# Side-chain swaps in a nanobody directed at FliS

The target is the flagellar secretion chaperone FliS from Negativicutes: MVNAAAEAYKRQQIMTATPEALTLMLYNGALRFMSEGKEALEKKDYESANNSIIKAEKIITEFRVTLDFNYEISHQLLPLYNYVYDCLVQGNLASDTAKIDEAAGIIRELRDAWAQAMKKARAEKSGESLESAAPPMPEISTTPPPEGA

The starting binder is a nanobody (VHH): QVQLQESGGGLVQAGGSLRLSCAASGRTFGIIIMGWFRKAPGKEREFVAAIIWFIDESYYADSVKGRFAFSRDNAKNTVYLQMNSLKPEDTAVYYCVAVERSGLSGGHATAERYWGQGTQVTVSS

Structure prediction before any mutation:
Amino acid sequence: MVNAAAEAYKRQQIMTATPEALTLMLYNGALRFMSEGKEALEKKDYESANNSIIKAEKIITEFRVTLDFNYEISHQLLPLYNYVYDCLVQGNLASDTAKIDEAAGIIRELRDAWAQAMKKARAEKSGESLESAAPPMPEISTTPPPEGA
Amino acid sequence: QVQLQESGGGLVQAGGSLRLSCAASGRTFGIIIMGWFRKAPGKEREFVAAIIWFIDESYYADSVKGRFAFSRDNAKNTVYLQMNSLKPEDTAVYYCVAVERSGLSGGHATAERYWGQGTQVTVSS
Repeated sequence: MVNAAAEAYKRQQIMTATPEALTLMLYNGALRFMSEGKEALEKKDYESANNSIIKAEKIITEFRVTLDFNYEISHQLLPLYNYVYDCLVQGNLASDTAKIDEAAGIIRELRDAWAQAMKKARAEKSGESLESAAPPMPEISTTPPPEGA
Repeated sequence: QVQLQESGGGLVQAGGSLRLSCAASGRTFGIIIMGWFRKAPGKEREFVAAIIWFIDESYYADSVKGRFAFSRDNAKNTVYLQMNSLKPEDTAVYYCVAVERSGLSGGHATAERYWGQGTQVTVSS
């Protein structure tokens, strides 16, 4: 579990995170917004609930629109992200915290699988693949500063 | 490809203000973060501020917190950095940075970073 101080520190590093770490941060961000939205719904603070749940929806939308369908797993993930999105929309409209919990459960499983894949890749160093079907994680490419630096 | 154009730098006396802008052009789909780094002579590049574009969450280095404020204009694909209460220590070349993420599933991801050409900020005593 990530506390507020640790989350703030990670947010300061967001510009330099590896692509794997950035994806993990986005999963954790979505879960945070779902938790905040659920808590707001429970307190009948519907403005705060809507603001938080919409931020979670935007993260899910980012995951959907950036899927790379050259990888077979993406065909499996799209319907999961679509379902999560539907749960969040329905949970927000109906003030249904069970729908928010359902969305969070799916995202938590995906977040945990992503974290395990990162751990596995690190342990194997230059191994062939993280999972039976997954290729190695790609590296971050950084454009250097312009000559005036 | 994404191109970034900074503007708004210049010379200002201590205690003064400047507003930097960074306009993104080209293929801007997939940009999730925009931010600012600065480089002073003899120092390493330093993180200044960043915004997660699509959820409108901003982050600041401790050295600028409370003095600098981030904002954006989505219609112009432009971010702004309002810099108040400037100090000589803020003298640097300020670089805009954009982070593009391609969300490869199943343990795959890419991220590309694009840098502007930089704009000089000089704060005199």

The site is largely helical, with hydrophobic target residues such as I14, M15, P19, L22 and L26 bordered by charged R32, K55 and E62. The nanobody meets it with its three CDR loops and part of its framework. Numbering is sequential along each chain, not by an antibody scheme, and residues belong to the binder unless assigned to the target.

All structures and binding outcomes here come from computation, not experiment. Each trial is compared with the incumbent, the best design so far.

## Trial 1: L to I at position 104

The predicted hold on the target is neither tighter nor looser, and the starting design stays. In CDR3, L104 rests against target D68 and Y71, which isoleucine only grazes. The pose shifts, and a new backbone hydrogen bond from A109 to target E20 may offset the lost packing.

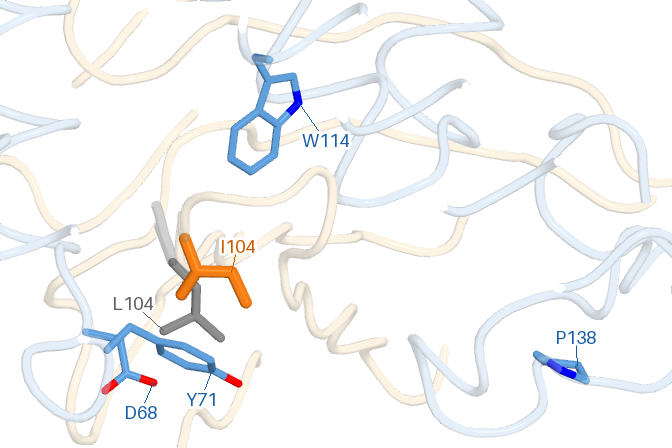
L to I at position 104, with the old side chain gray, the new one orange, and target D68, Y71, W114 and P138 blue. Each close-up shows one of several predicted models, with close polar atoms joined by dashes; a bond that most other predictions lack is treated as absent in the text.

## Trial 2: R to Y at position 101, S to N at 105, G to L at 107

When these CDR3 swaps are introduced, the modelled complex is tighter, and all are kept. R101 hydrogen-bonds to target T23 and T66, whereas tyrosine lies against target P19 and L22. A ring plausibly suits that nonpolar patch, and positions 105 and 107 remain in marginal contact, but no swap is isolated.

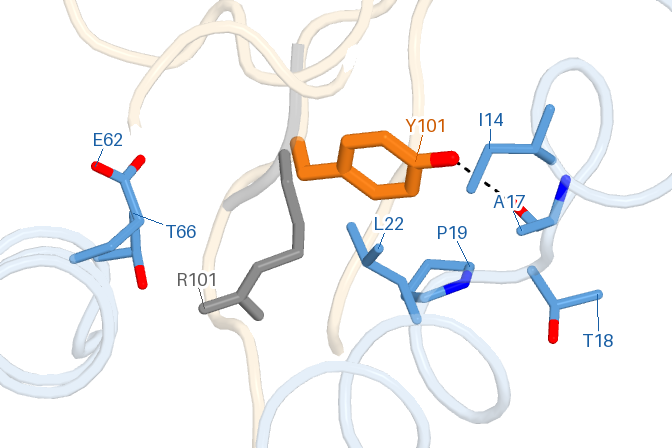
R to Y at position 101, with target P19, L22 and T66.

## Trial 3: G to L at position 35, Y to R at 101, L to E at 104

Relative to the incumbent, this set is predicted to be detrimental. Position 104 leaves target F63 for target L67, Y71, I73 and S74, R101 loses target P19, and L35 in CDR1 hardly engages. The shifted pose draws F37, A50 and V97 off target M15, a possible source of the loss.

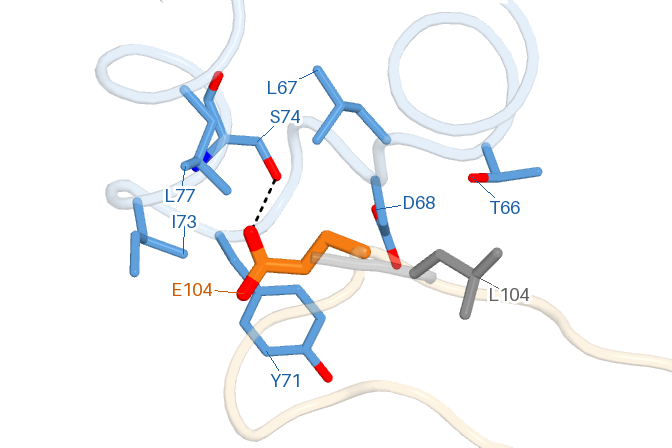
L to E at position 104 near target L67, Y71 and S74, with the old binder laid onto the new pose.

## Trial 4: L to F at position 104, R to S at 113

This variant is expected to bind worse. Phenylalanine retains target F63 and adds target T66. Serine, however, loses the hydrogen bonds that R113 in CDR3 makes to the target backbone at M15 and A17, presumably for lack of reach.

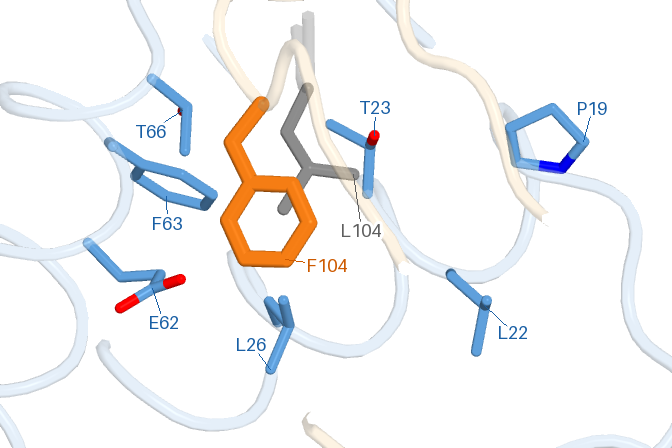
L to F at position 104, with target F63 and T66.

## Trial 5: I to Y at position 32, D to E at 56

Predicted affinity improves, and this pair joins the incumbent. In CDR1, tyrosine keeps isoleucine's contact with target E62, adds a hydrogen bond to it and reaches target L22, suiting a boundary between polar and nonpolar surface. E56 in CDR2 only brushes target K55. The pose also shifts, bringing L104 onto target L26 and letting N105 hydrogen-bond to the backbone of target F63.

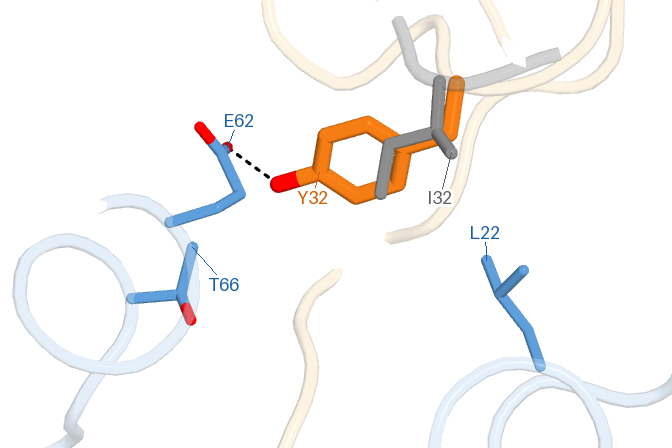
I to Y at position 32, with target L22, E62 and T66.

## Trial 6: F to V at position 54, Y to F at 101, L to M at 107

The computed effect is a looser hold. In CDR2, the smaller valine gives up target L26 and I59, while F101 lacks the hydroxyl that bonds to the backbone of target A17. Either loss could matter. Methionine, like leucine, meets target W114.

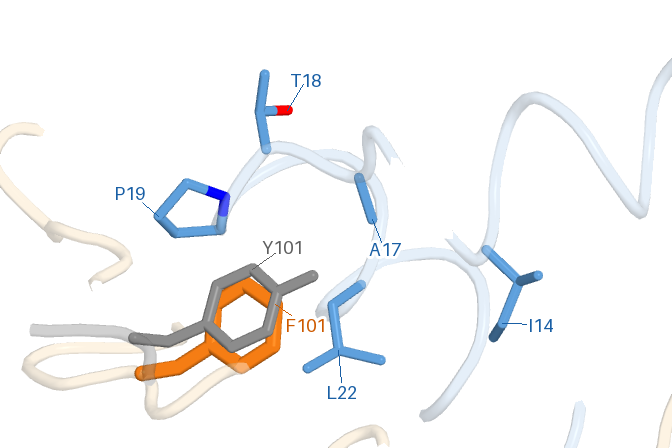
Y to F at position 101, with target A17, P19 and L22.

## Trial 7: V to I at position 99, A to G at 109

With these CDR3 swaps, the predicted complex is about as tight, so neither is kept. Isoleucine settles against target M15, which valine only skims, but glycine largely releases target P19, and L104 leaves target L26 and F63. Gains and losses may cancel.

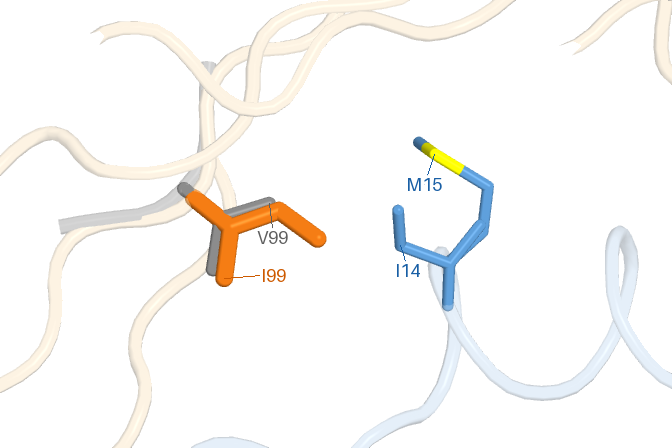
V to I at position 99, with target I14 and M15.

## Trial 8: A to G at position 109

Alone, this swap is predicted to be neutral, and the incumbent stands. Removing the methyl group reduces contact with target P19, while Y101 gains packing against target A17 and T18. The methyl appears dispensable.

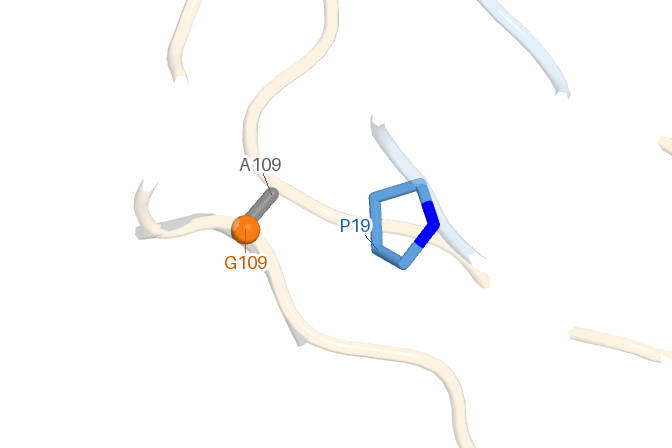
A to G at position 109, with target P19.

## Trial 9: Y to R at position 101

The arginine variant is expected to bind far worse. It trades tyrosine's contacts with target A17, P19 and L22 for a salt bridge to target E62. The pose shifts and Y32 loses that same glutamate, suggesting that the new charge pair comes at the expense of better interactions.

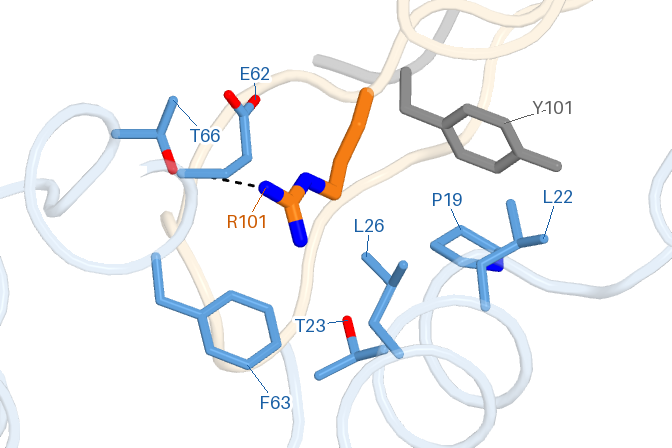
Y to R at position 101, with target P19, L22 and E62.

## Trial 10: I to F at position 52, I to L at 55

Computed affinity declines with these CDR2 swaps. F52 extends from target I14 to target L22 and L26, and L55 adds target K55 while keeping target F33 and I59. Although W115 loses target I140, the mostly richer contacts do not explain the decline.

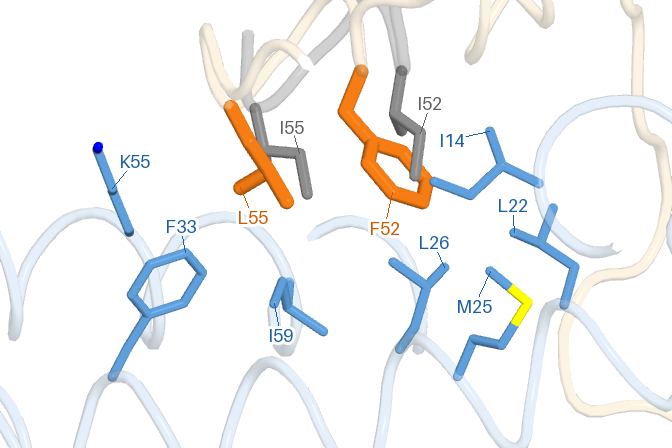
I to F at position 52 and I to L at 55, with target I14, L22, L26 and F33.

## Trial 11: I to F at position 55, N to D at 105, Y to L at 114

Together these swaps loosen the predicted hold. N105 hydrogen-bonds to target Y81 and the backbone of target F63; aspartate, lacking the amide donor, bonds to target S74 instead. F55 exchanges target I59 for target G29 as the pose shifts. Either change may contribute, while position 114 has no stable contact before or after.

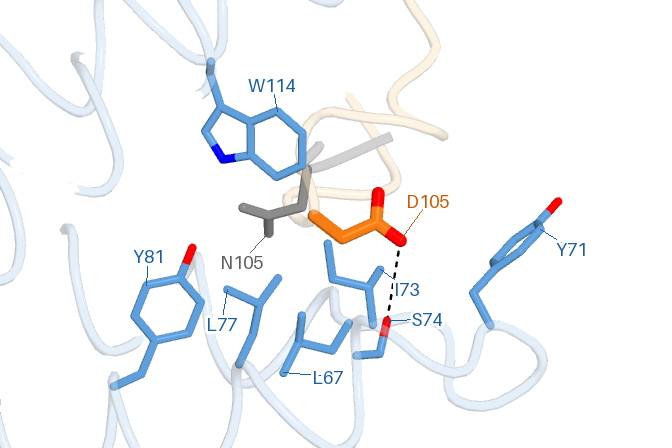
N to D at position 105, with target L67, S74 and Y81.

## Trial 12: I to V at position 52, Y to F at 101

When both side chains are trimmed, the modelled complex is far weaker. Valine no longer reaches target I14, and F101 keeps target L22 but loses target A17 and P19. In the shifted pose N105 also leaves target L67 and Y81, so small deletions seem to propagate across the interface.

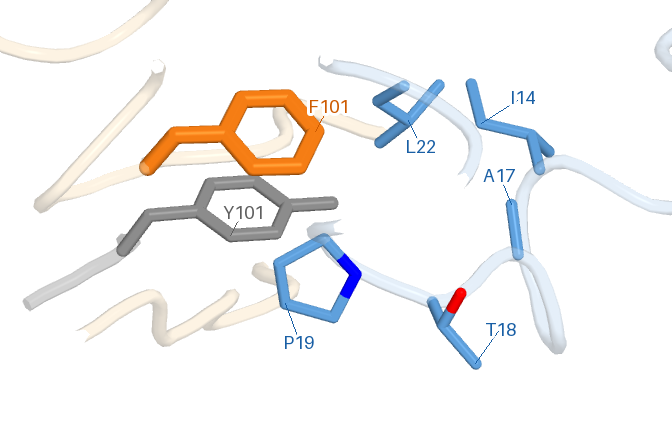
Y to F at position 101, with target I14, A17, P19 and L22.

## Trial 13: I to T at position 33, E to S at 57, A to I at 109

This set is predicted to be severely detrimental. In the incumbent, I33 in CDR1 covers target I14 and M15, E57 in CDR2 forms a salt bridge with target R32, and A109 touches target P19. The variant cannot be placed reliably, so lost hydrophobicity, lost charge and crowding remain conjectures.

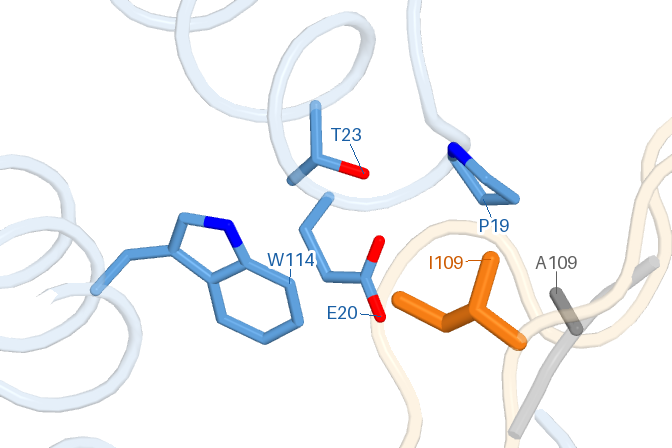
A to I at position 109, with target P19, E20, T23 and W114.

## Trial 14: L to S at position 104, L to I at 107

This variant is expected to bind worse. L104 nestles among target L22, L26, E62 and F63, whereas serine, in a shifted pose, hydrogen-bonds to target S74 and the backbone of target D68. These bonds may not repay the lost burial. I107 retains target W114 and adds target I73.

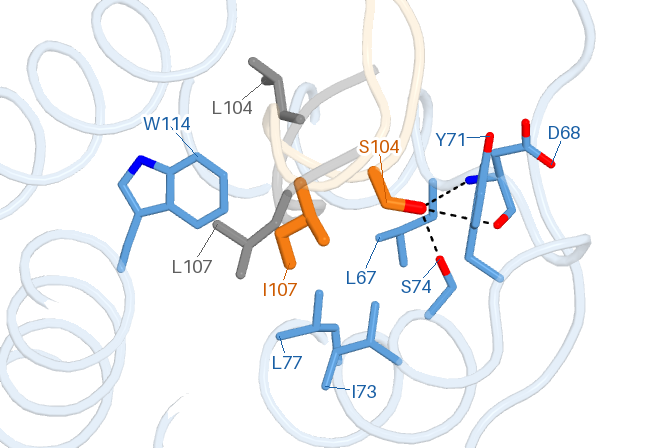
L to S at position 104 and L to I at 107 near target D68, S74 and W114, with the old binder laid onto the new pose.

## Trial 15: Y to I at position 32, Y to R at 101, L to G at 107

Predicted affinity falls steeply on restoring these starting residues. I32 cannot hydrogen-bond to target E62, R101 abandons target A17, P19 and L22, and glycine scarcely meets target W114. Arginine again pairs with target E62, apparently without compensating.

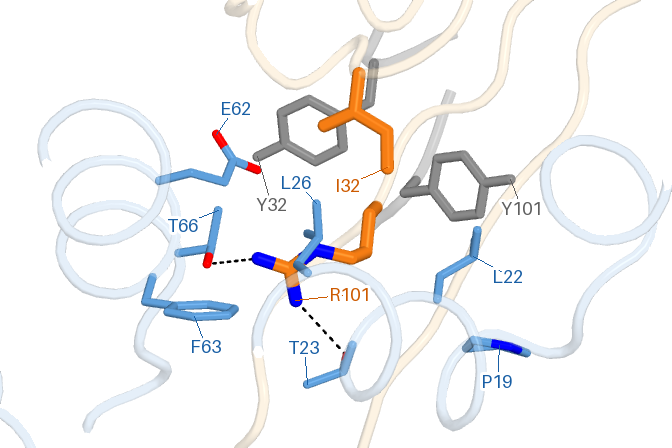
Y to R at position 101 and Y to I at 32, with target L22, E62 and T66.

## Trial 16: I to L at position 55

The modelled hold tightens, and L55 enters the incumbent. The side chain moves from target F33 and I59 to target L26, and its backbone hydrogen-bonds to target R32. Leucine's different branching may seat CDR2 better, as I52 and E56 also gain contacts. By comparison, F52 becomes the likely liability in trial 10.

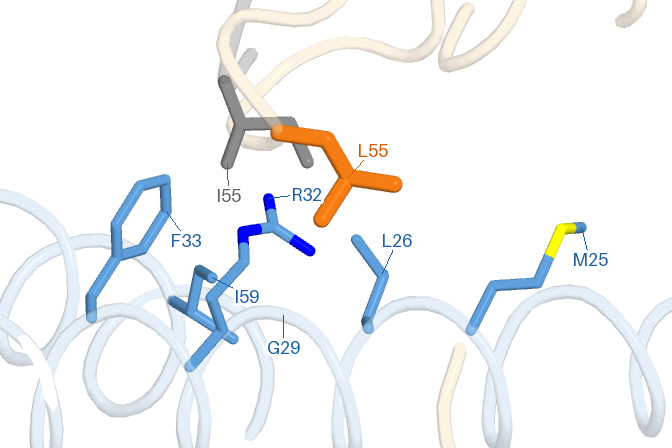
I to L at position 55 near target L26, R32 and F33, with the old binder laid onto the new pose.

## Trial 17: I to F at position 52, A to Y at 111

With these aromatics introduced, the computed complex is far weaker. F52 adds target L22 and L26, while Y111 in CDR3 touches target P19 just as alanine does. R113 loses target T16 and E56 loses target F33, hinting that the bulk disturbs the fit elsewhere.

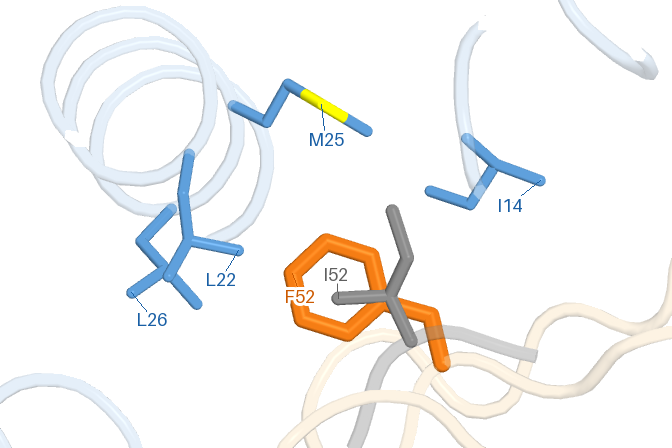
I to F at position 52, with target I14, L22, M25 and L26.

## Trial 18: W to L at position 53, F to L at 54, G to R at 106

This set is predicted to be beneficial and is kept. In CDR3, arginine lies against target Y71 and hydrogen-bonds to it, where glycine makes only glancing contacts. L54 retains target E62 and exchanges target I59 for target L26, while position 53 goes from marginal contact to nothing stable. The individual contributions are unresolved.

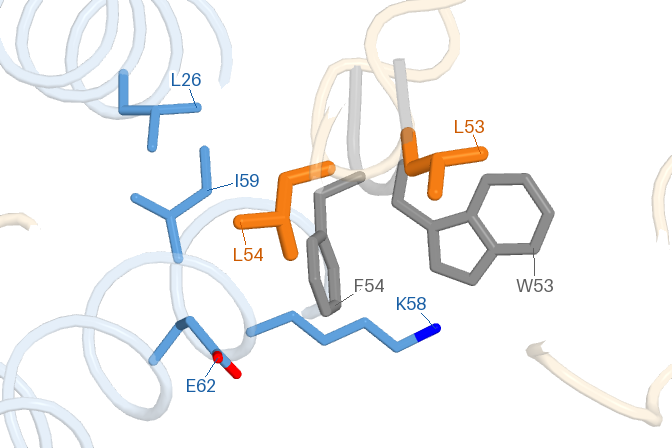
F to L at position 54 and W to L at 53, with target L26, K58, I59 and E62.

## The final design and what FliS favors

The best design emerges from trial 18, retains the swaps of trials 2, 5 and 16, and is predicted to bind far better than the start: QVQLQESGGGLVQAGGSLRLSCAASGRTFGIYIMGWFRKAPGKEREFVAAIILLLEESYYADSVKGRFAFSRDNAKNTVYLQMNSLKPEDTAVYYCVAVEYSGLNRLHATAERYWGQGTQVTVSS

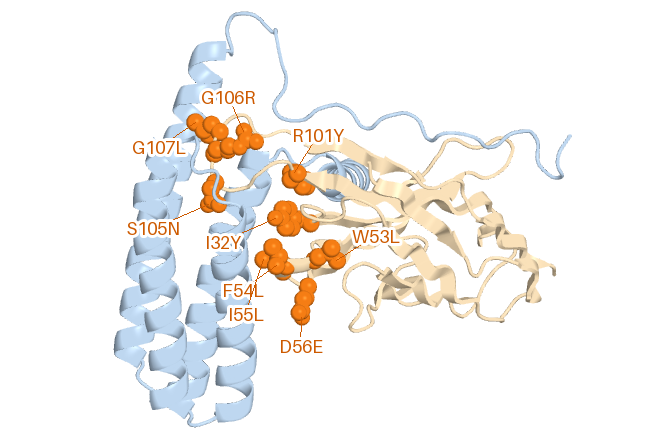
The final complex, with the target pale blue, the binder pale orange and side chains that differ from the start as orange spheres.

The predictions favor a hydrophobic center with a polar rim. In the confidently modelled final interface, I33, F37, F47, A50, V97 and V99 surround target M15, and leucines at 54, 55 and 104 share target L26. Tyrosines at 32 and 101 combine packing on target L22 with hydrogen bonds to target E62 and the backbone of target A17, respectively. At the rim, acidic E56, E57 and D62 pair with target K55, R32 and R11, while N105 and R106 hydrogen-bond to target Y81 and Y71.

The clearest residue to avoid is arginine at 101. Position 52 appears to prefer isoleucine, since variants carrying either a larger or a smaller residue lose predicted affinity. F101, polar residues at 104, D105 and S113 are also suspect, though each is tried only alongside other swaps. Extra contacts alone do not ensure better predicted binding, particularly when they displace existing ones.